The starting design is a 63-residue minibinder that lays its first strand alongside a strand of bacterial RuvC, the crossover junction endodeoxyribonuclease.

Target sequence: MRVLGIDPGINITGYGVLDHDGSDQSVVTFGTIMPPRKKSNPARLAHLYEEIVNLIREFSPTEIAVEEAFFSKNARTAFVLGQARGMALLAAARHELDCYEYAPKKVKLSVVGNGSASKEQVQYMVKSILSLKQLSEKFDVTDALAVALCHINQLRSPVK

Starting design: DEYRLTPHVFIDGEWYEITARKEVGPDGEITASIVDVAPPNDTSPLTPELAEAAERFRRMLER

This is the structural model for those sequences.
């Protein structure tokens, strides 16, 4: 089974691809998608969608896990994040992949054991669990890997 | 105008970050290229396996 984890953003979208077999998981790939900065918002969303589709075709994930937007401090920012997230949901639907959505507190609880964990704590735990401690990575990547790990953990412990 | 993809690959016990970019030319031609590979080894060209991984992502961008 292979999970594609997505941390959506119009400027930078993080992604991570994990394999798992019920007892072990391994990192296949991870990285970022950075749409053209000088294009209109719709054109940037189209690029984001196309790259997610490229990842689906290249890596053939069986499932997609996406972090839910949690910031509503600025309504415009929340809408833009929702649009970026929508590109992942659309890509999953068009490829007939099951798409699972996880709240940030759920992801933090699953990966760190603390639903109020800092981004630094999440990054540390993701790097530790996946043996990536030697890499200097941005939160977008570790957040994407975290949502994929959260999904795998739910599959191993579906009770509750 | 360009966009970038930064895939990471695991080769011989080490993670590498490949930075690839995509541009649309004046004729509508899609051009993809490898901009960077890190961690850098300023003294060595890419190994065959790393070069193949980089080319795979470059081709993915041209789809």
């Amino acid at each position: 089974m292979r999970v594609l984890g997505i941390d959506p953003g119009i400027n930078i979208t993080g992604y991570g691809v994990l394999d798992h077999d019920g007892s072990d998981q391994s990192v296949v790939t991870f990285g970022t998608i950075m749409p053209p900065r000088k294009k209109s918002n719709p054109a940037r969303l189209a690029h984001l969608y196309e790259e997610i589709v490229n990842l689906i075709r290249e890596f053939s994930p069986t499932e997609i896990a996406v972090e839910e937007a949690f910031f509503s401090k600025n309504a415009r920012t929340a809408f833009v994040l929702g649009q970026a997230r929508g590109m992942a949901l659309l890509a999953a639907a068009r490829h007939e992949l099951d798409c699972y959505e996880y709240a940030p507190k759920k992801v933090k609880l699953s990966v760190v054991g603390n639903g109020s964990a800092s981004k630094e704590q999440v990054q540390y735990m993701v790097k530790s669990i996946l043996s990536l401690k030697q890499l200097s990575e941005k939160f977008d990547v570790t957040d994407a890997l975290a949502v994929a790990l959260c999904h795998i953990n739910q599959l191993r412990s579906p009770v509750k | 105008d360009e966009y970038r993809l930064t895939p990471h690959v695991f080769i011989d016990g080490e993670w590498y970050e490949i930075t690839a970019r995509k541009e649309v030319g004046p004729d509508g031609e899609i051009t993809a290229s490898i901009v960077d590979v890190a961690p850098p080894n300023d003294t060595s060209p890419l190994t065959p396996e790393l070069a193949e991984a980089a080319e795979r992502f470059r081709r993915m961008l041209e789809r």

Binder Arg4, Thr6 and His8 form backbone hydrogen bonds with target Met34, Thr32 and Phe30. Binder Tyr3 and Trp15 pack at either end of this pairing, while the binder's helix rests against target Asn54, Glu58 and Phe59. Every structure and binding outcome here is computed, and none is measured. Each new design is compared with the working design, the best one so far.

## Design 1

Binder Asp1 lies against target Pro36, Lys38 and Lys39, Arg4 against target Met34, and Leu5 against target Tyr15. Is D1Q+R4L+L5I a gain or a loss for binding?

Prediction: Seemingly a loss. The variant has no reliable placement on the target, so its contacts cannot show which mutation is responsible. The starting design stays.

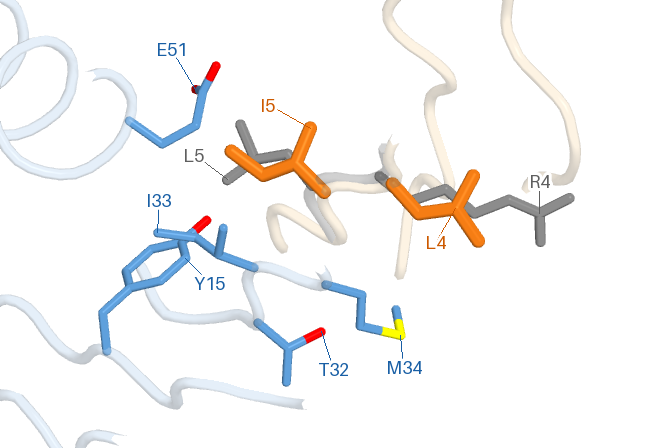
L5I and R4L are shown near target Tyr15, Ile33 and Met34, with old side chains gray, new ones orange and target residues blue. Each close-up shows one of several predicted models, with close polar atoms joined by dashes; a bond that most other predictions lack is treated as absent in the text.

## Design 2

The same binder residues, facing the target's Pro36 loop, Met34 and Tyr15, change again. Could D1Y+R4K+L5R cost the binder some of its grip?

Prediction: Yes, the modelled grip loosens, and the pose is uncertain. A charge at the formerly hydrophobic position 5 may be costly, but that mutation is not tested alone.

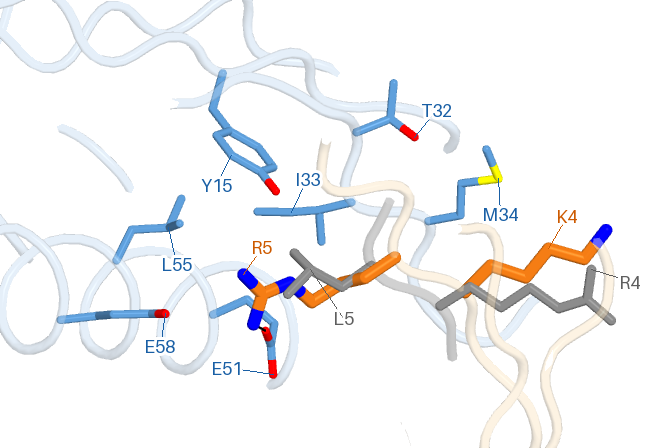
L5R and R4K are shown with target Tyr15, Met34 and Glu51.

## Design 3

Leu61, on the binder's helix, only grazes target Glu51. Does the L61Y variant bind less or more avidly than the working design?

Prediction: Far more avidly, as computed, so L61Y is kept. Tyr61 just brushes target Tyr15 and Glu51. Binder Leu5 shifts from target Tyr15 to Glu51, and binder Asp1 gains a hydrogen bond to the backbone of target Arg37, while packing against target Leu135 and Glu58 by binder Trp15 and Arg56 is lost. The ring's own light contacts hardly explain the gain; it may help by settling its neighbours.

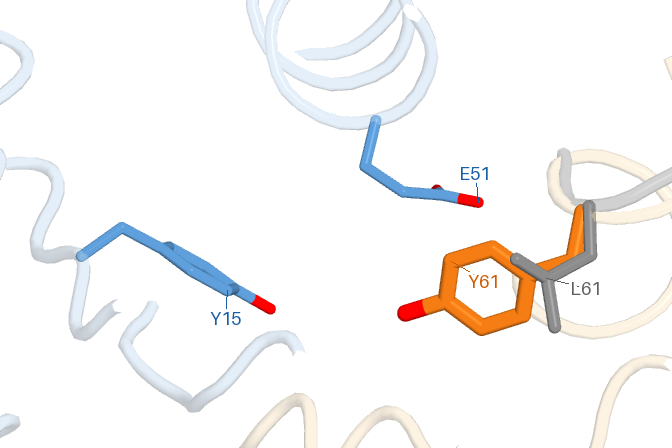
L61Y is shown beside target Tyr15 and Glu51.

## Design 4

Binder Tyr61 now sits at the edge of target Tyr15 and Glu51. Is Y61H harmful or helpful to the complex?

Prediction: Very harmful, leaving no well-defined binding pose. Histidine is smaller and more polar than tyrosine, which suggests that an aromatic ring alone is not enough here. Tyr61 stays.

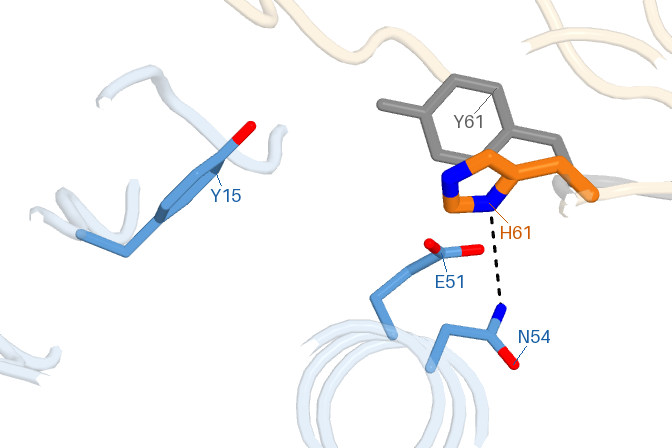
Y61H is shown with target Tyr15, Glu51 and Asn54.

## Design 5

Lys22, on the binder's second strand, forms a salt bridge with target Glu51. What does K22N do to binding?

Prediction: It is expected to weaken binding greatly, and the binder cannot be placed with confidence. Short, neutral asparagine probably lacks both the reach and the charge to pair with the glutamate.

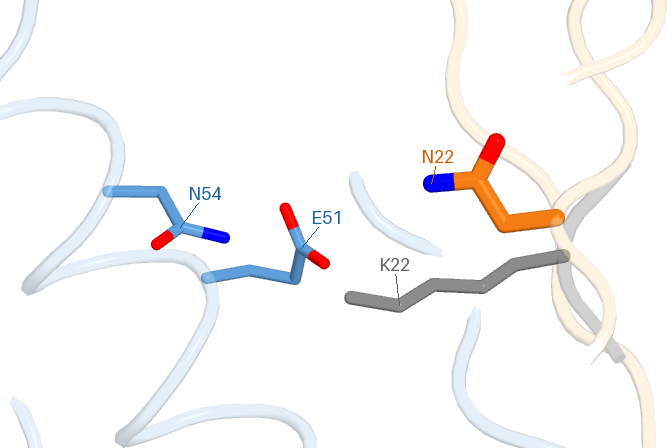
K22N is shown with target Glu51 and Asn54.

## Design 6

Binder His8 hydrogen-bonds with target Thr29 and Phe30, Glu14 bonds to target Gln134, and Met60 leans on target Asn54 and Glu58. After H8L+E14N+M60D, how well does this binder bind?

Prediction: Probably much less well than before, with no dependable pose. Leucine cannot make side-chain hydrogen bonds, and aspartate may repel target Glu58, but the mutations' effects cannot be separated.

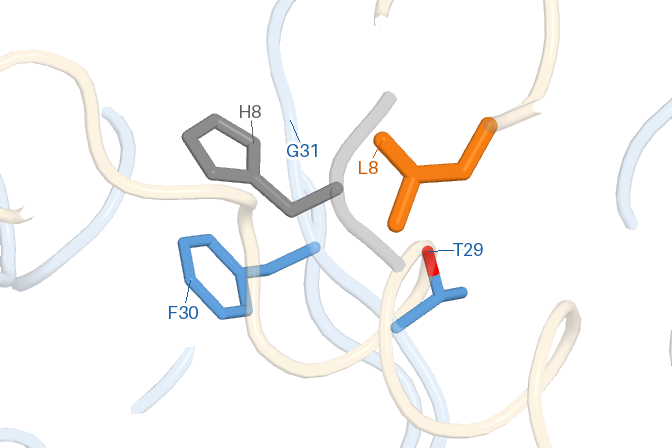
H8L is shown near target Thr29, Phe30 and Gly31, with the variant laid onto the earlier design's pose.

## Design 7

Binder Met60 lies across Asn54 and Glu58 on the target's helix. Is M60F alone a gain or a loss for binding?

Prediction: Seemingly a loss. Phe60 touches the same residues, and binder Tyr3 gains a hydrogen bond to the backbone of target His47, but binder Phe57 leaves target Phe59. A rigid ring may fit between the helices less comfortably than flexible methionine.

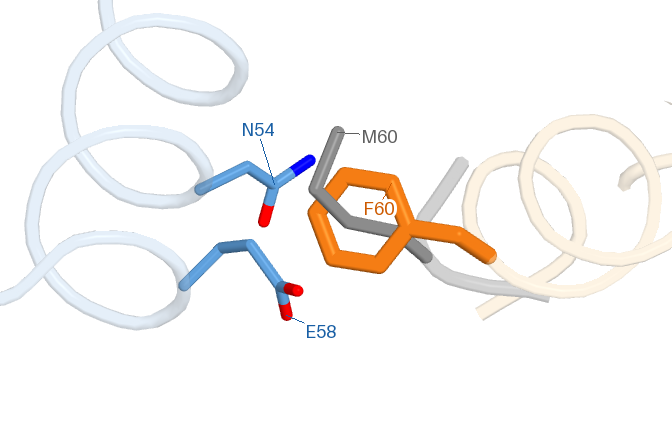
M60F is shown against target Asn54 and Glu58.

## Design 8

Binder Glu2 skims target Met34, Pro35 and Pro36, His8 pairs with target Phe30, and Met60 meets the target's helix. Could E2R+H8M+M60V cost the binder some of its grip?

Prediction: Yes, the computed grip loosens sharply, and no convincing pose emerges. Losing histidine's polar ring could contribute, as could putting valine, a poor helix former, in the helix.

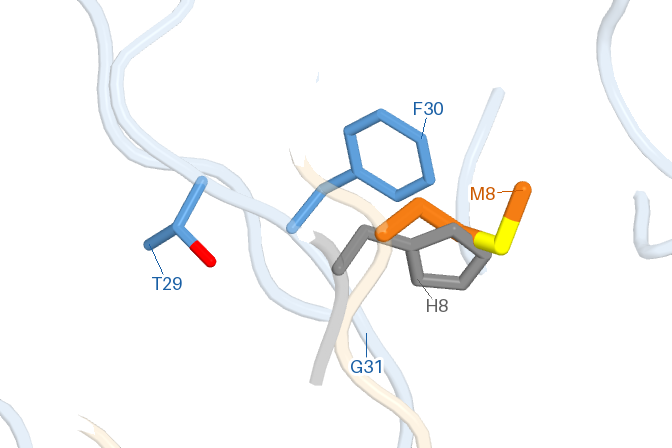
H8M is shown with target Thr29, Phe30 and Gly31.

## Design 9

Binder Arg4 both pairs with the backbone of target Met34 and packs against that residue. Does the R4E variant bind less or more avidly than the working design?

Prediction: Far less avidly, as modelled. Glu4 keeps the backbone bond but loses the packing. Binder Asp1 also loses its hold on target Pro36, Arg37 and Lys38, and new contacts, including a salt bridge from binder Arg63 to target Glu58, do not compensate. Arginine's long hydrocarbon stem probably covers the methionine better than glutamate can.

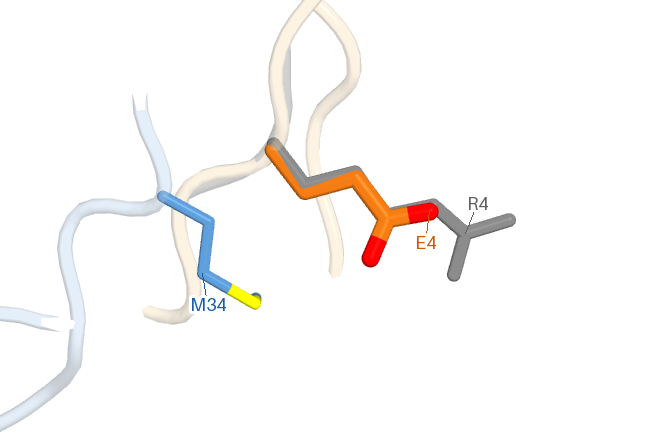
R4E is shown next to target Met34.

## Design 10

Pro7, in the binder's first strand, makes faint contact with target Tyr15, Phe30 and Gly31. Binder Ser33, in the third strand, and Thr43, in a loop, have no lasting target contact. Is P7I+S33E+T43D harmful or helpful to the complex?

Prediction: Helpful, and all three mutations join the working design. Ile7 packs against target Phe59, and the backbone of binder Thr6 gains a hydrogen bond to target Tyr15. Binder Glu33 and Asp43 stay off the interface. Isoleucine suits a strand better than proline, making it a plausible cause, though no design isolates it.

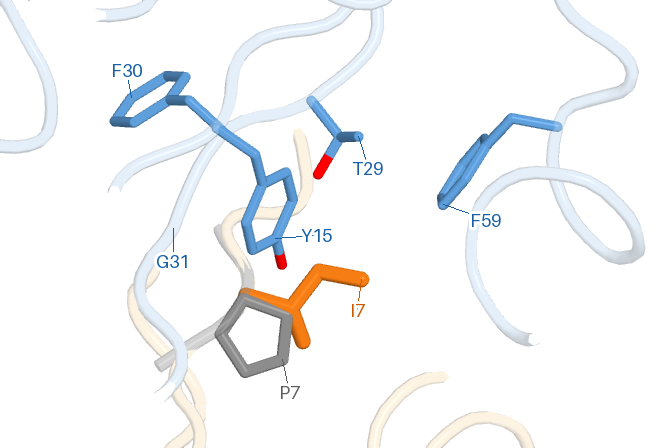
P7I is shown with target Tyr15, Phe30 and Phe59.

## Design 11

Binder Glu14 now only brushes target Gln134, Trp15 covers target Val27 through Phe30 and Leu132, and Phe57 meets target Phe59. What does E14Q+W15I+F57L do to binding?

Prediction: It greatly weakens predicted binding and leaves the pose in doubt. Shrinking two aromatic side chains probably removes much hydrophobic contact, although the blame cannot be divided.

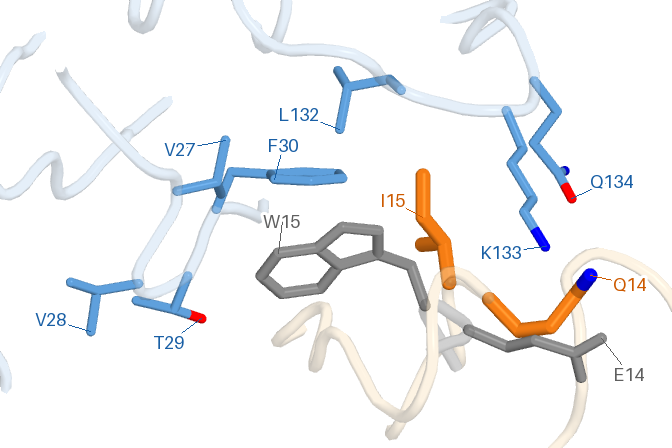
W15I and E14Q are shown with target Val27, Phe30, Leu132 and Gln134.

## Design 12

Binder Arg4 rests on target Met34 and Leu5 on target Ile33 and Glu51, while Val24, in the second strand, grazes target His47. After R4L+L5V+V24S, how well does this binder bind?

Prediction: Probably less well than before. Leu4 and Val5 keep the same partners, Ser24 has no stable target contact, and binder Lys22 adds packing against target Glu51. These small changes do not clearly explain the loss.

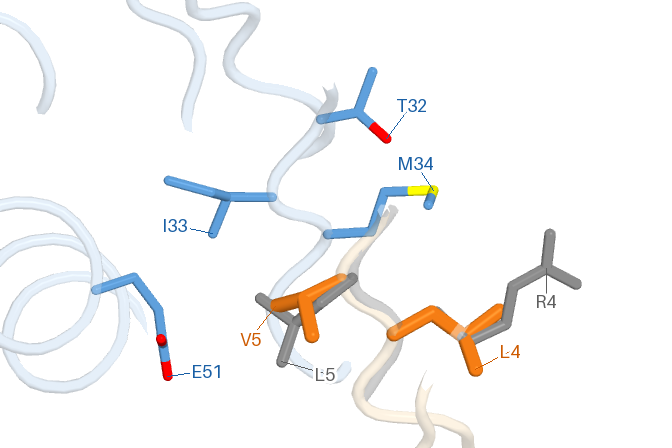
L5V and R4L are shown with target Ile33, Met34 and Glu51.

## Design 13

Binder Glu17 and Lys22, both in the second strand, form salt bridges with target Lys138 and Glu51, and binder Phe57 touches target Phe59. Is E17K+K22Q+F57L a gain or a loss for binding?

Prediction: Seemingly a large loss, with no trustworthy pose. Reversing one charge and removing another would undo both salt bridges, and the smaller leucine may add to the cost.

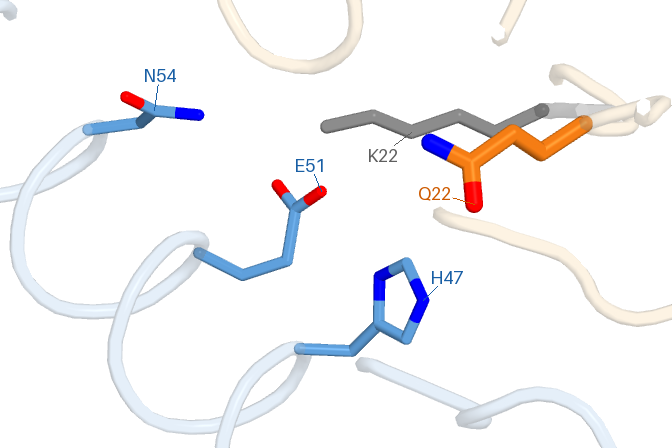
K22Q is shown with target His47, Glu51 and Asn54.

## Design 14

Binder Leu5 sits against target Ile33 and Glu51. In the binder's loops, Glu2 skims target Met34 through Pro36, and Asn41 skims target Gln134. Could E2I+L5F+N41A cost the binder some of its grip?

Prediction: Yes, the expected grip loosens greatly. Phe5 reaches target Tyr15 and Leu55 as well, Ile2 just brushes target Pro36, and Ala41 has no steady partner. Binder Tyr61 gains packing on target Glu51, but binder Glu17 and Phe57 lose target Lys138 and Phe59. The bulkier ring may shift the binder, though it is not tested alone.

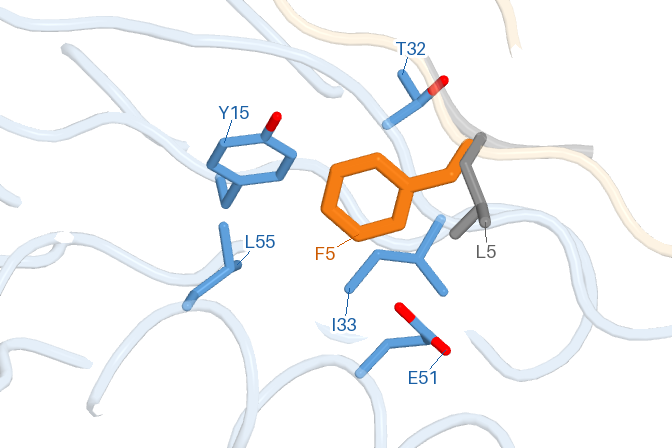
L5F is shown among target Tyr15, Ile33, Glu51 and Leu55.

## Design 15

Asp36, in the binder's third strand, makes no consistent contact with the target. Does the D36E variant bind less or more avidly than the working design?

Prediction: About equally avidly, as computed. Glu36 keeps the charge and also stays off the interface, which probably explains the tie. The mutation is not kept.

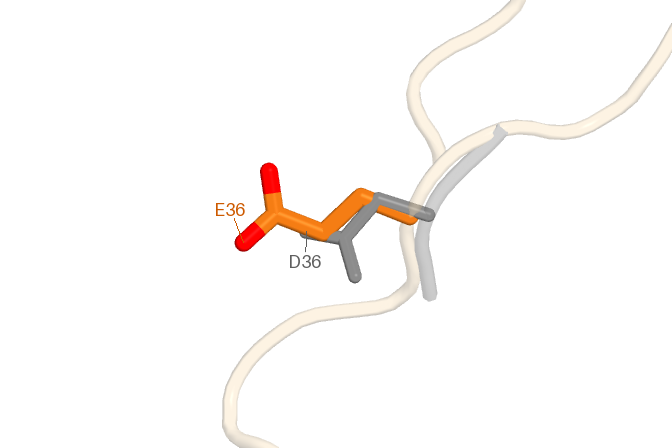
D36E is shown with no target residue close enough to draw.

## Design 16

Glu62, on the binder's helix, has no regular partner on the target. Is E62L harmful or helpful to the complex?

Prediction: Neither; roughly neutral, so Glu62 stays. Leu62 finds no partner either. The salt bridge from binder Glu17 to target Lys138 disappears, suggesting that this bridge is dispensable.

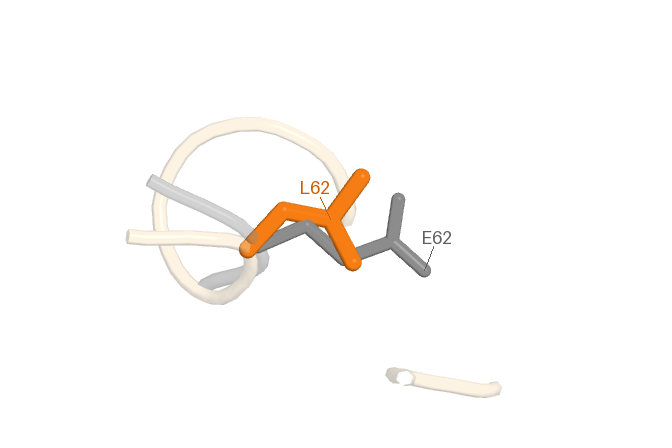
E62L is shown with no target residue within drawing range.

## Design 17

Binder Lys22 pairs its positive charge with target Glu51. What does K22R do to binding?

Prediction: It weakens modelled binding greatly. Arg22 keeps the salt bridge, but binder Tyr3 loses its packing against target Glu51, and binder Phe57 loses target Phe59. Arginine's broader head may displace its neighbours, so shape seems to matter along with charge.

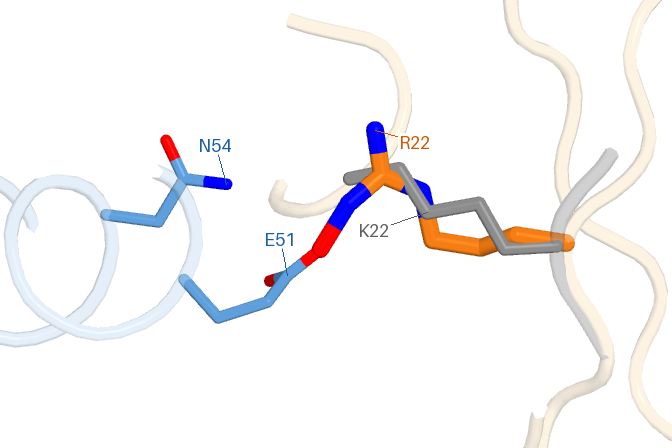
K22R is shown with target Glu51 and Asn54.

## What the predictions favor

The best design overall is Design 10, which carries P7I+S33E+T43D+L61Y. It has a confidently modelled interface and is predicted to bind far better than the starting design.

Final design: DEYRLTIHVFIDGEWYEITARKEVGPDGEITAEIVDVAPPNDDSPLTPELAEAAERFRRMYER

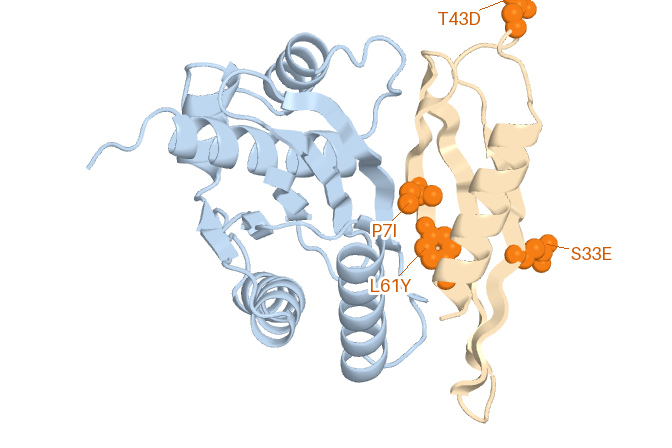
The whole final complex is shown with the target pale blue, the binder pale orange and the side chains that differ from the start as orange spheres.

The predictions favor a binder strand whose positions 4, 6 and 8 pair with the backbone of target Met34, Thr32 and Phe30. Along that strand, they favor Tyr3 against target His47 and Glu51, a side chain such as arginine at 4 that covers target Met34, and medium-sized hydrophobic residues at 5 and 7. Binder His8, Trp15 and Phe57 appear worth keeping for their ring contacts around target Phe30 and Phe59, although they, like positions 5 and 7, change only in combinations, and Tyr3 is never varied.

Near the target's helix, single mutations give clearer preferences: lysine at binder position 22 to meet target Glu51, flexible methionine at 60, and tyrosine at 61. The predictions disfavor glutamate at 4, asparagine or arginine at 22, phenylalanine at 60 and histidine at 61, while the changes at 36 and 62 make little difference. Extra bulk at 5, 22 or 60 calls for caution, since in each case weaker predicted binding comes with binder Phe57 losing its contact with target Phe59.